Mutating a minibinder against a PadR regulator domain

The target is a transcription regulator PadR C-terminal domain-containing protein from Frankiaceae.

Target sequence: MPRRDAAGLPPTSYAVLGLLAVADVPLSAVELKTRADFSLRFFYWAPAVSHIRKELARLGELALVTAEVVPAPRARHTVVHEITPAGRAVLRGWLDDLPDDEPVVVKDSVLLRVWLGAEGEPEQIVRLLDQHLERTRAAIDELQWGRRRAREVRLDSVTRLRHSHAVGDYVLRRMYAELANLTQLRDQIADRPTEPRPPTAGPPPLHDYDEPE

Starting binder: MTREEAEEEFERLLREFRRLKREERRFEEEGDPENAKKARNQAIRVNMLMDDLVVEYGGFFFGLYFFLDAAFRDD

This is the structural model for those sequences.
Amino acid sequence: MPRRDAAGLPPTSYAVLGLLAVADVPLSAVELKTRADFSLRFFYWAPAVSHIRKELARLGELALVTAEVVPAPRARHTVVHEITPAGRAVLRGWLDDLPDDEPVVVKDSVLLRVWLGAEGEPEQIVRLLDQHLERTRAAIDELQWGRRRAREVRLDSVTRLRHSHAVGDYVLRRMYAELANLTQLRDQIADRPTEPRPPTAGPPPLHDYDEPE
Amino acid sequence: MTREEAEEEFERLLREFRRLKREERRFEEEGDPENAKKARNQAIRVNMLMDDLVVEYGGFFFGLYFFLDAAFRDD
Repeated sequence: MPRRDAAGLPPTSYAVLGLLAVADVPLSAVELKTRADFSLRFFYWAPAVSHIRKELARLGELALVTAEVVPAPRARHTVVHEITPAGRAVLRGWLDDLPDDEPVVVKDSVLLRVWLGAEGEPEQIVRLLDQHLERTRAAIDELQWGRRRAREVRLDSVTRLRHSHAVGDYVLRRMYAELANLTQLRDQIADRPTEPRPPTAGPPPLHDYDEPE
Repeated sequence: MTREEAEEEFERLLREFRRLKREERRFEEEGDPENAKKARNQAIRVNMLMDDLVVEYGGFFFGLYFFLDAAFRDD
């Protein structure tokens, strides 16, 4: 059962408000889905488009977002949404209202399958881990590409940008640790060591946000 | 289109987006709401085109929004 705060909004409503608040342009539900898929998914959850539309309708009823019909390049029209001053105030209030004792929950379907692995074929568990290792290496390489591109398009190290970059660097460091942990797990299941393929670049430094180009 | 060509097109669109946002702010400051709205609508369209590139070439744009959320702001 999703927990509601004092304003009565589910956490997904605040995620949608947040995505709109950081955008400098009104966004469609599909564009919100894209932004969630390439950001929130790595540390929270990326809702389906239908869920985003439901949350936008709720936020519109509360006057926290507006809706506007606009022409679209690939369709005749689409609806775009923009956060209102009231929506920004609600988001700020939510950030100021720290939650009590709320645990972080991680749902790892790969680890669930390995944990149940005695009920299946050992070779299938090893193939699952090999697939996941490859996906993890590829994801690290693409996030590092995105990190490099952000610097090249003048995402200067200004104070207000540090939070999103800090979370991104944290996520990358976690993915490197996951790669190492998955390699050890795969070797334990297979009863032999493997030589993992390294990512293209190393993890972000722990003590310095500046990195040589 | 190649990966490199998609990157170049995204950079072109981002420059256009930033230009349009500056234009919108200028017209708002001048008290010209019709031209401000025109610039705003053009910026909305340009952002939809950038989103199309992210969706189509997602493999190499995978982390772009994570690190580029502030790129759409003019600092």

All structures and binding effects here are predicted from modelled interfaces, not measured.

1. The starting binder, our first reference, receives K to L at position 21 (helix 1), I to Y at 44 and R to K at 45 (helix 2), and F to M at 61 (loop). K21 hydrogen-bonds to the backbone of target D24, I44 nestles against target V25, P26, V70 and V80, and R45 and F61 meet target P73 and W145, respectively. The change is predicted to hurt binding severely and is discarded. No reliable binding arrangement emerges, so the cause is unclear, though tyrosine may be too bulky for the site of I44.

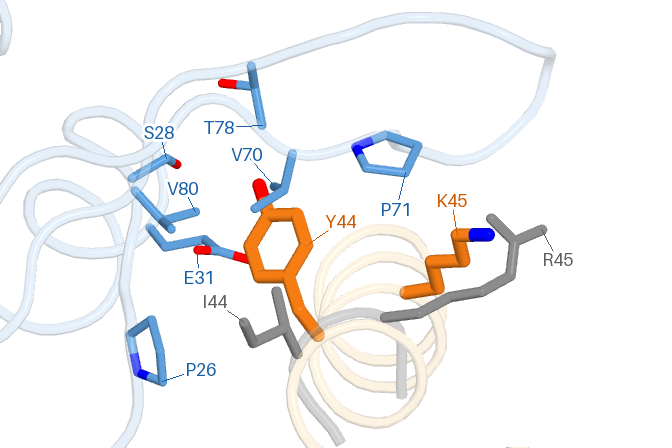
I44Y and R45K near target P26, V70, P71 and V80, with old side chains gray, new ones orange and target residues blue. Each close-up shows one of several predicted models, with close polar atoms joined by dashes; the text goes by what most predictions agree on, which may be fewer bonds.

2. Helix 2 takes R to Y at position 45 and D to N at 51, and helix 3 takes A to L at 71. R45 contacts target P73, D51 lies against target E31 and hydrogen-bonds to T34, and A71 grazes target L155. Predicted binding improves, making this the reference. The binder shifts, Y45 spreads over target P71, A72 and P73, and L71 finds no lasting partner. N51 keeps the hydrogen bond while removing a negative charge beside target E31, a plausible but unisolated benefit.

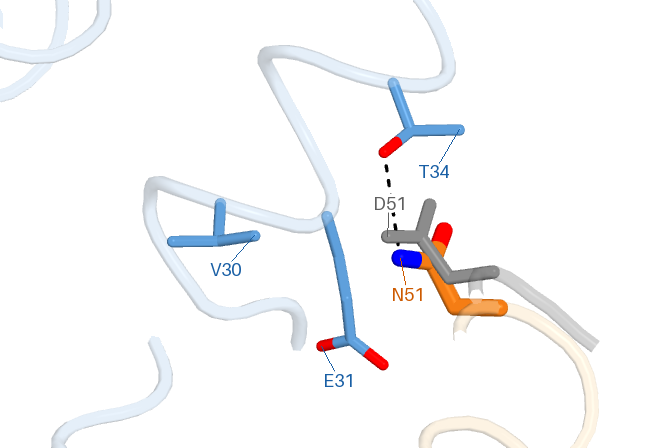
D51N beside target V30, E31 and T34.

3. Next come R to P at position 3 (helix 1), R to K at 40 and Y to M at 45. R3 now has no stable contact, R40 forms salt bridges with target E68 and E82, and Y45 covers target P71 to P73. The predicted takeaway is that binding holds steady, so the reference stays. In a shifted pose, K40 retains the E82 bridge and M45 covers the same stretch, suggesting that similar chemistry suffices.

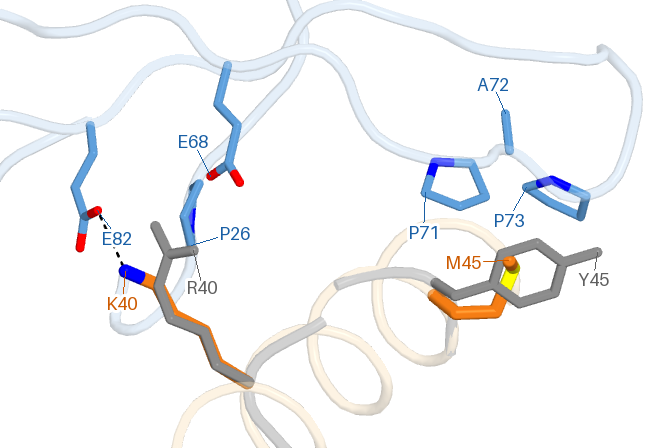
Y45M and R40K near target E68, E82 and P71 to P73.

4. The loop takes G to V at position 59 and F to Y at 60, and helix 3 takes L to F at 64 and F to L at 72. On the target, G59 skims F38, E142 and W145, F60 meets W145, L64 meets R149, and F72 brushes D24, R35 and R160. These mutations are predicted to be neutral and are not kept. The binder shifts and F64 settles among target F42, F43, L143 and V167, but binder F62 and Y65 lose contacts, perhaps offsetting this hydrophobic gain.

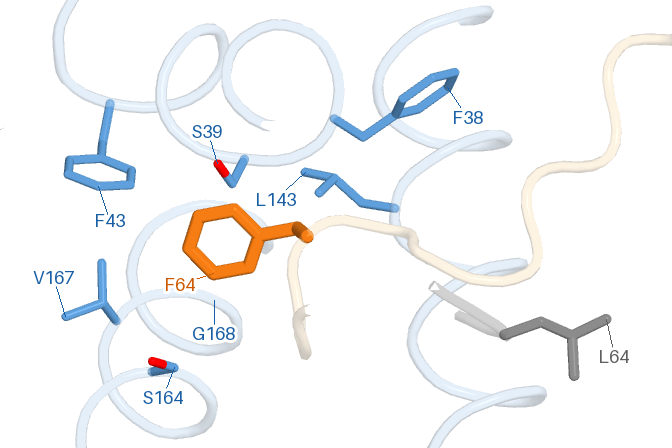
L64F among target F38, F43, L143 and V167, with the old binder overlaid on the new pose.

5. This step combines Y to R at position 45, L to G at 64 and F to N at 72, replacing the residues at target P71 to P73, at R149 and near D24. The change is neutral for predicted binding and is dropped. R45 reaches only target P73, and G64 loses contact. Apparently none of the old side chains is indispensable, including Y45.

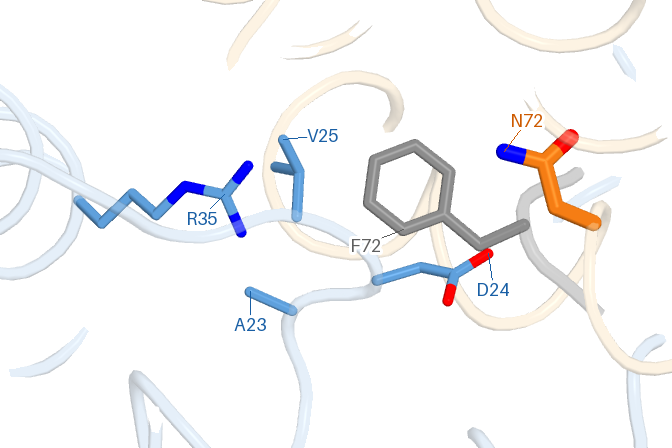
F72N near target D24, V25 and R35.

6. The mutations are M to L at position 48 (helix 2), F to Q at 62 (loop), G to F at 63 (helix 3) and F to D at 72. On the target, M48 rests against A72, P73 and T78, F62 against F38 and L143, and G63 and F72 lightly against W145 and D24, respectively. Predicted binding remains comparable, and the reference stands. L48 preserves the methionine's contacts. F63 gains target F38, possibly compensating as Q62 loses L143 and D72 puts negative charge near D24.

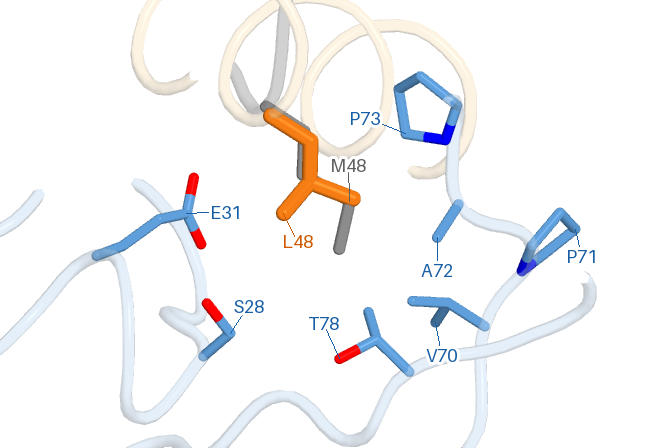
M48L beside target E31, A72, P73 and T78.

7. Now K changes to E at positions 21 and 37 (helix 2), and G to L at 63. K21 binds target D24, K37 forms a salt bridge with target E68, and G63 skims target W145 and G146. Predicted binding deteriorates, so the set is rejected. L63 fits against W145 and G146, but E21 faces the like charge of D24 and E37 loses the bridge. Reversing charges opposite acidic residues is the likely cost.

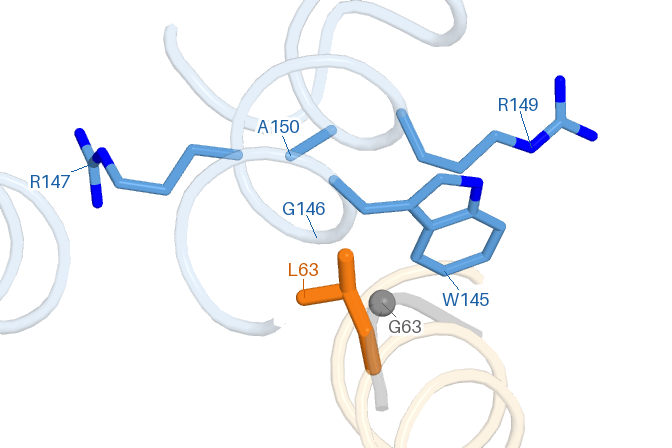
G63L near target W145, G146 and R149.

8. This step applies R to P at position 3, V to T at 55 (helix 2), F to L at 66 (helix 3) and R to V at 73 (final loop). R3 and F66 lack stable partners, V55 grazes target T34, and R73 hydrogen-bonds to the backbone of target A21 and V22. The mutations are predicted to be neutral and are set aside. T55 meets target T34 and L66 meets F38. V73 gives up the hydrogen bonds but also removes positive charge near target R88 and R160, perhaps an even trade.

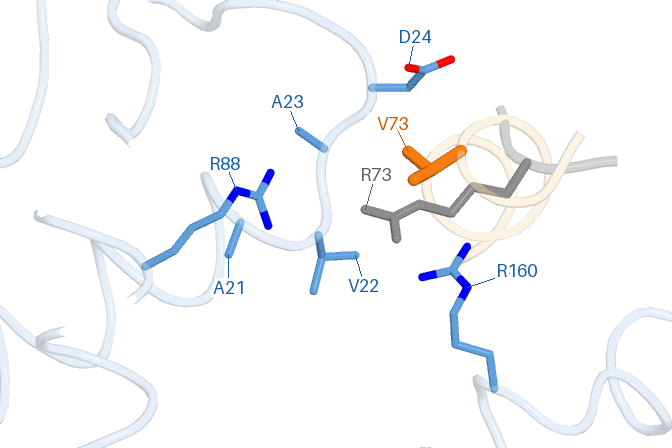
R73V near target A21, V22, R88 and R160.

9. The mutations are E to F at position 4 (helix 1), N to Q at 51, and, in helix 3, L to E at 68 and A to V at 70. E4 and L68 have no regular contacts, N51 hydrogen-bonds to target T34, and the backbone of A70 to target R160. The change hurts predicted binding and is discarded. Although E68 reaches target S164 and V70 meets L155 and L161, both earlier hydrogen bonds disappear. Glutamine may be too long to engage T34.

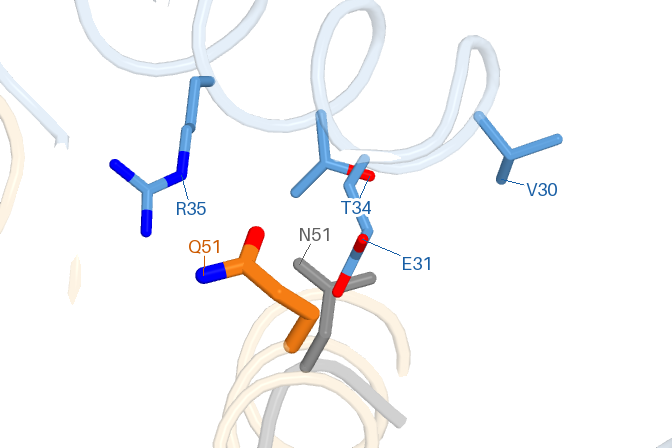
N51Q beside target E31, T34 and R35.

10. Here E changes to V at position 4, F to V at 62 and G to Q at 63. E4 has no partner, F62 contacts target F38 and L143, and G63 skims target W145 and G146. Predicted binding remains comparable, leaving the reference unchanged. V62 keeps F38 and Q63 touches G146, again suggesting that position 62 needs no aromatic ring.

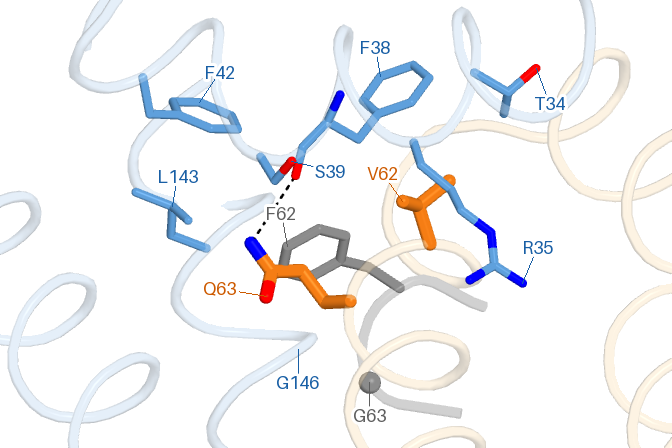
F62V and G63Q near target F38, L143 and G146.

11. Three earlier mutations are combined: R to K at position 40, Y to M at 45 and M to L at 48. The old residues engage target E68 and E82, P71 to P73, and A72, P73 and T78, respectively. In the prediction, binding holds steady, and the set is not adopted. K40 still pairs with E82, while M45 and L48 cover much the same surface, probably because charge and nonpolar character are conserved.

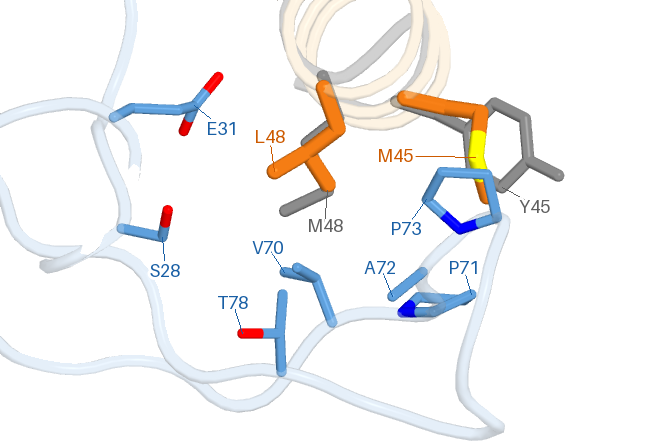
M48L and Y45M near target P71 to P73 and T78.

12. Helix 2 takes K to R at position 37 and N to S at 47, the loop F to K at 61, and helix 3 Y to Q at 65. On the target, K37 pairs with E68, N47 touches V25 and hydrogen-bonds to E31, F61 brushes W145, and Y65 lies against R35. These mutations are predicted to benefit binding, and the design becomes the reference. R37 loses its bridge, S47 keeps the E31 bond, and Q65 still meets R35. K61 settles against W145, whose ring suits a lysine, and binder E56 gains a salt bridge with target R74. Either may help, but no mutation earns individual credit.

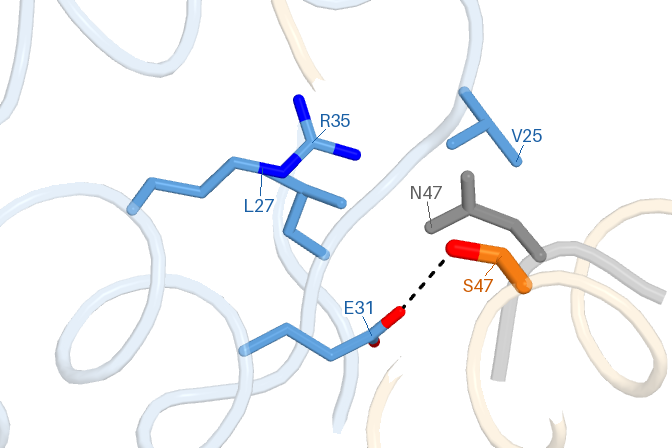
N47S near target V25, E31 and R35.

13. Next are R to Q at position 40, E to S at 56 (helix 2) and F to Y at 66. R40 pairs with target E68 and E82, E56 with target R74, and F66 now rests on target R35. The change is predicted to hurt binding greatly and is rejected. The binder docks differently, with Q40 and Y66 disengaged and S56 over at target V158 and R160. The lost salt bridges may have held helix 2 in place.

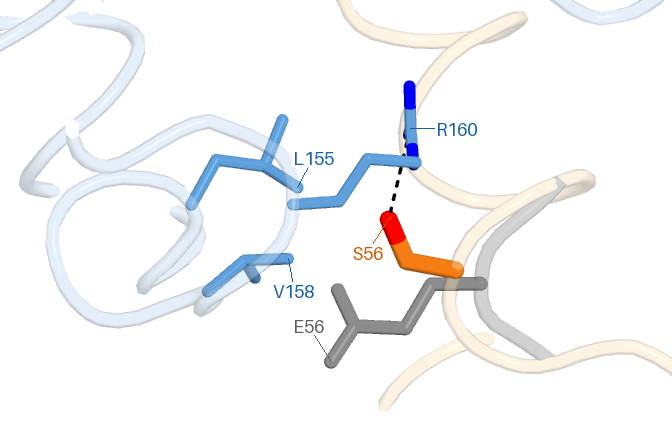
E56S near target L155, V158 and R160, with the old binder overlaid on the new pose.

14. This step makes K to H at position 21, Y to R at 45, G to A at 59 and A to G at 70. On the target, K21 forms a salt bridge with D24, Y45 covers P71 to P73, G59 skims F38 and E142, and A70 engages R160 and L161. Predicted binding deteriorates, so the reference stays. H21 loses D24, R45 reaches only P73, and G70 barely holds its neighbors. Since R45 is tolerated in step 5, positions 21 and 70 are likelier causes.

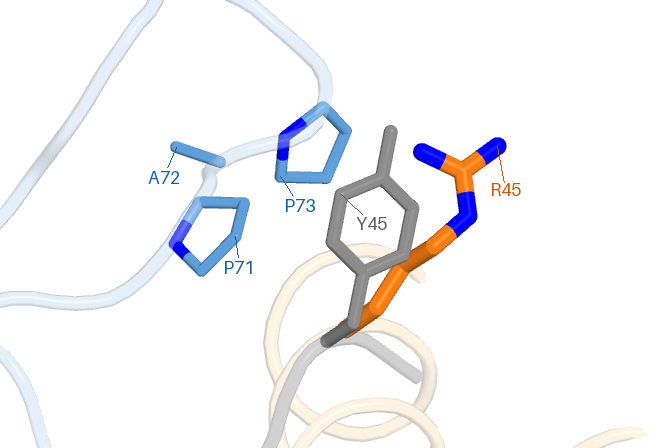
Y45R beside target P71, A72 and P73.

15. The mutations are K to E at position 21, Y to F at 45, L to V at 68 and D to G at 75 (final loop). K21 holds target D24, Y45 covers target P71 to P73, L68 grazes target L155, and D75 has no partner. Predicted binding deteriorates sharply, and the set is dropped. The binder takes another orientation, with F45 at target F38, W145 and G146, and E21 disengaged. Losing the lysine is the recurring suspect.

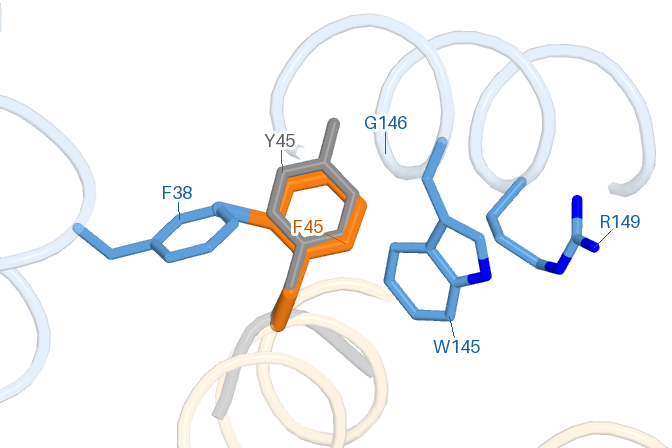
Y45F near target F38, W145 and G146, with the old binder overlaid on the new pose.

16. Here D changes to N at position 52 (helix 2), F to T at 60 and F to Y at 66. D52 forms a salt bridge with target R74, F60 now lacks a partner, and F66 touches target R35. The mutations are predicted to be neutral and are not retained. In a shifted pose, N52 touches R74 without the bridge, and both Y66 and binder D69 lose R35. These interactions seem dispensable, which points away from Y66 as the cause in step 13.

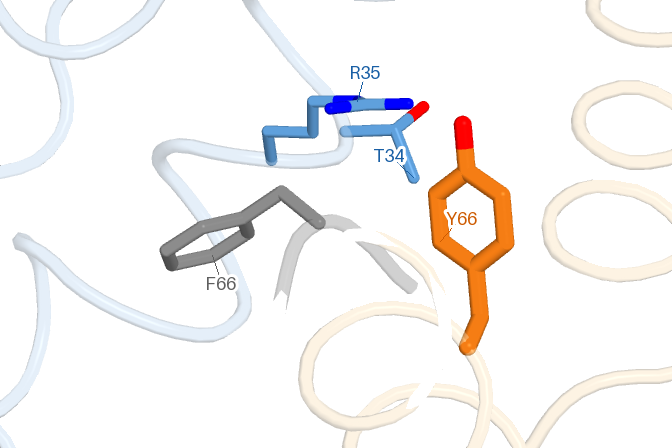
F66Y near target T34 and R35, with the old binder overlaid on the new pose.

17. The mutations are K to P at position 61, G to Y at 63, F to K at 66 and R to E at 73. K61 lies on target W145, G63 has no partner, F66 meets target R35, and R73 hydrogen-bonds to the backbone of target V22 and A23. The change hurts predicted binding and is discarded. P61 keeps W145, but the other new residues make no lasting contact. Since valine is tolerated at 73 in step 8, lost hydrogen bonds alone seem insufficient. Repulsion of E73 by target D24, or of K66 by R35, may contribute.

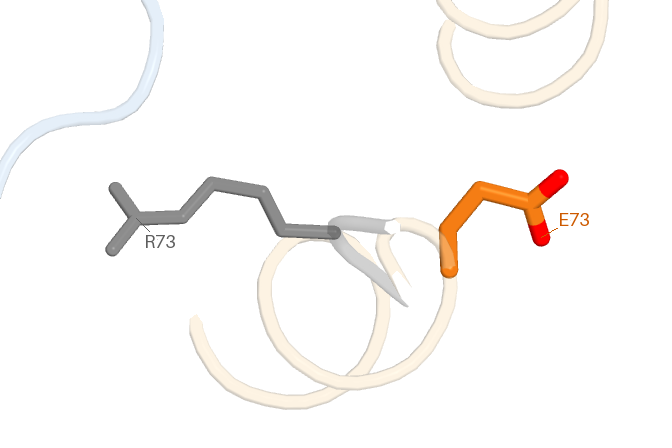
R73E, with the old binder overlaid on the new pose and no target residue close enough to draw.

The best design is that of step 12, which also carries the mutations of step 2. Its interface is confidently modelled, and it is predicted to bind better than the starting binder.

Final binder: MTREEAEEEFERLLREFRRLKREERRFEEEGDPENARKARNQAIYVSMLMNDLVVEYGGFKFGLQFFLDALFRDD

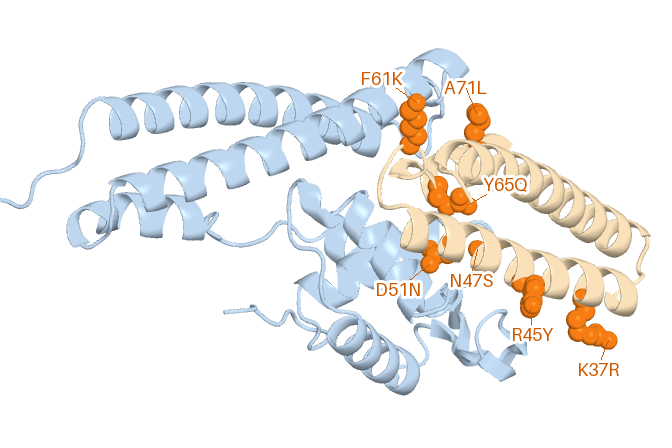
The final complex, with the target pale blue, the binder pale orange and side chains that differ from the start as orange spheres.

The predictions favor an interface built on binder helix 2, with positive charges facing the target's acidic residues: lysine at 21 for D24, and arginine or lysine at 40 for E82. They favor nonpolar packing by I44 on target V25 and P26, and by methionine or leucine at 48 near target P73 and T78. Tyrosine or methionine at 45 covers target P71 to P73. Short, neutral hydrogen-bonding residues, S47 and N51, suit target E31 and T34. Binder E56, K61 and A70 add contacts with target R74, W145 and R160, respectively, while positions 60, 62, 64 and 72 appear permissive.

The predictions argue against replacing K21 or A70, removing the charge at 40, lengthening N51, or placing glutamate at 73. Each warning rests on mutations made in groups, so it remains an inference.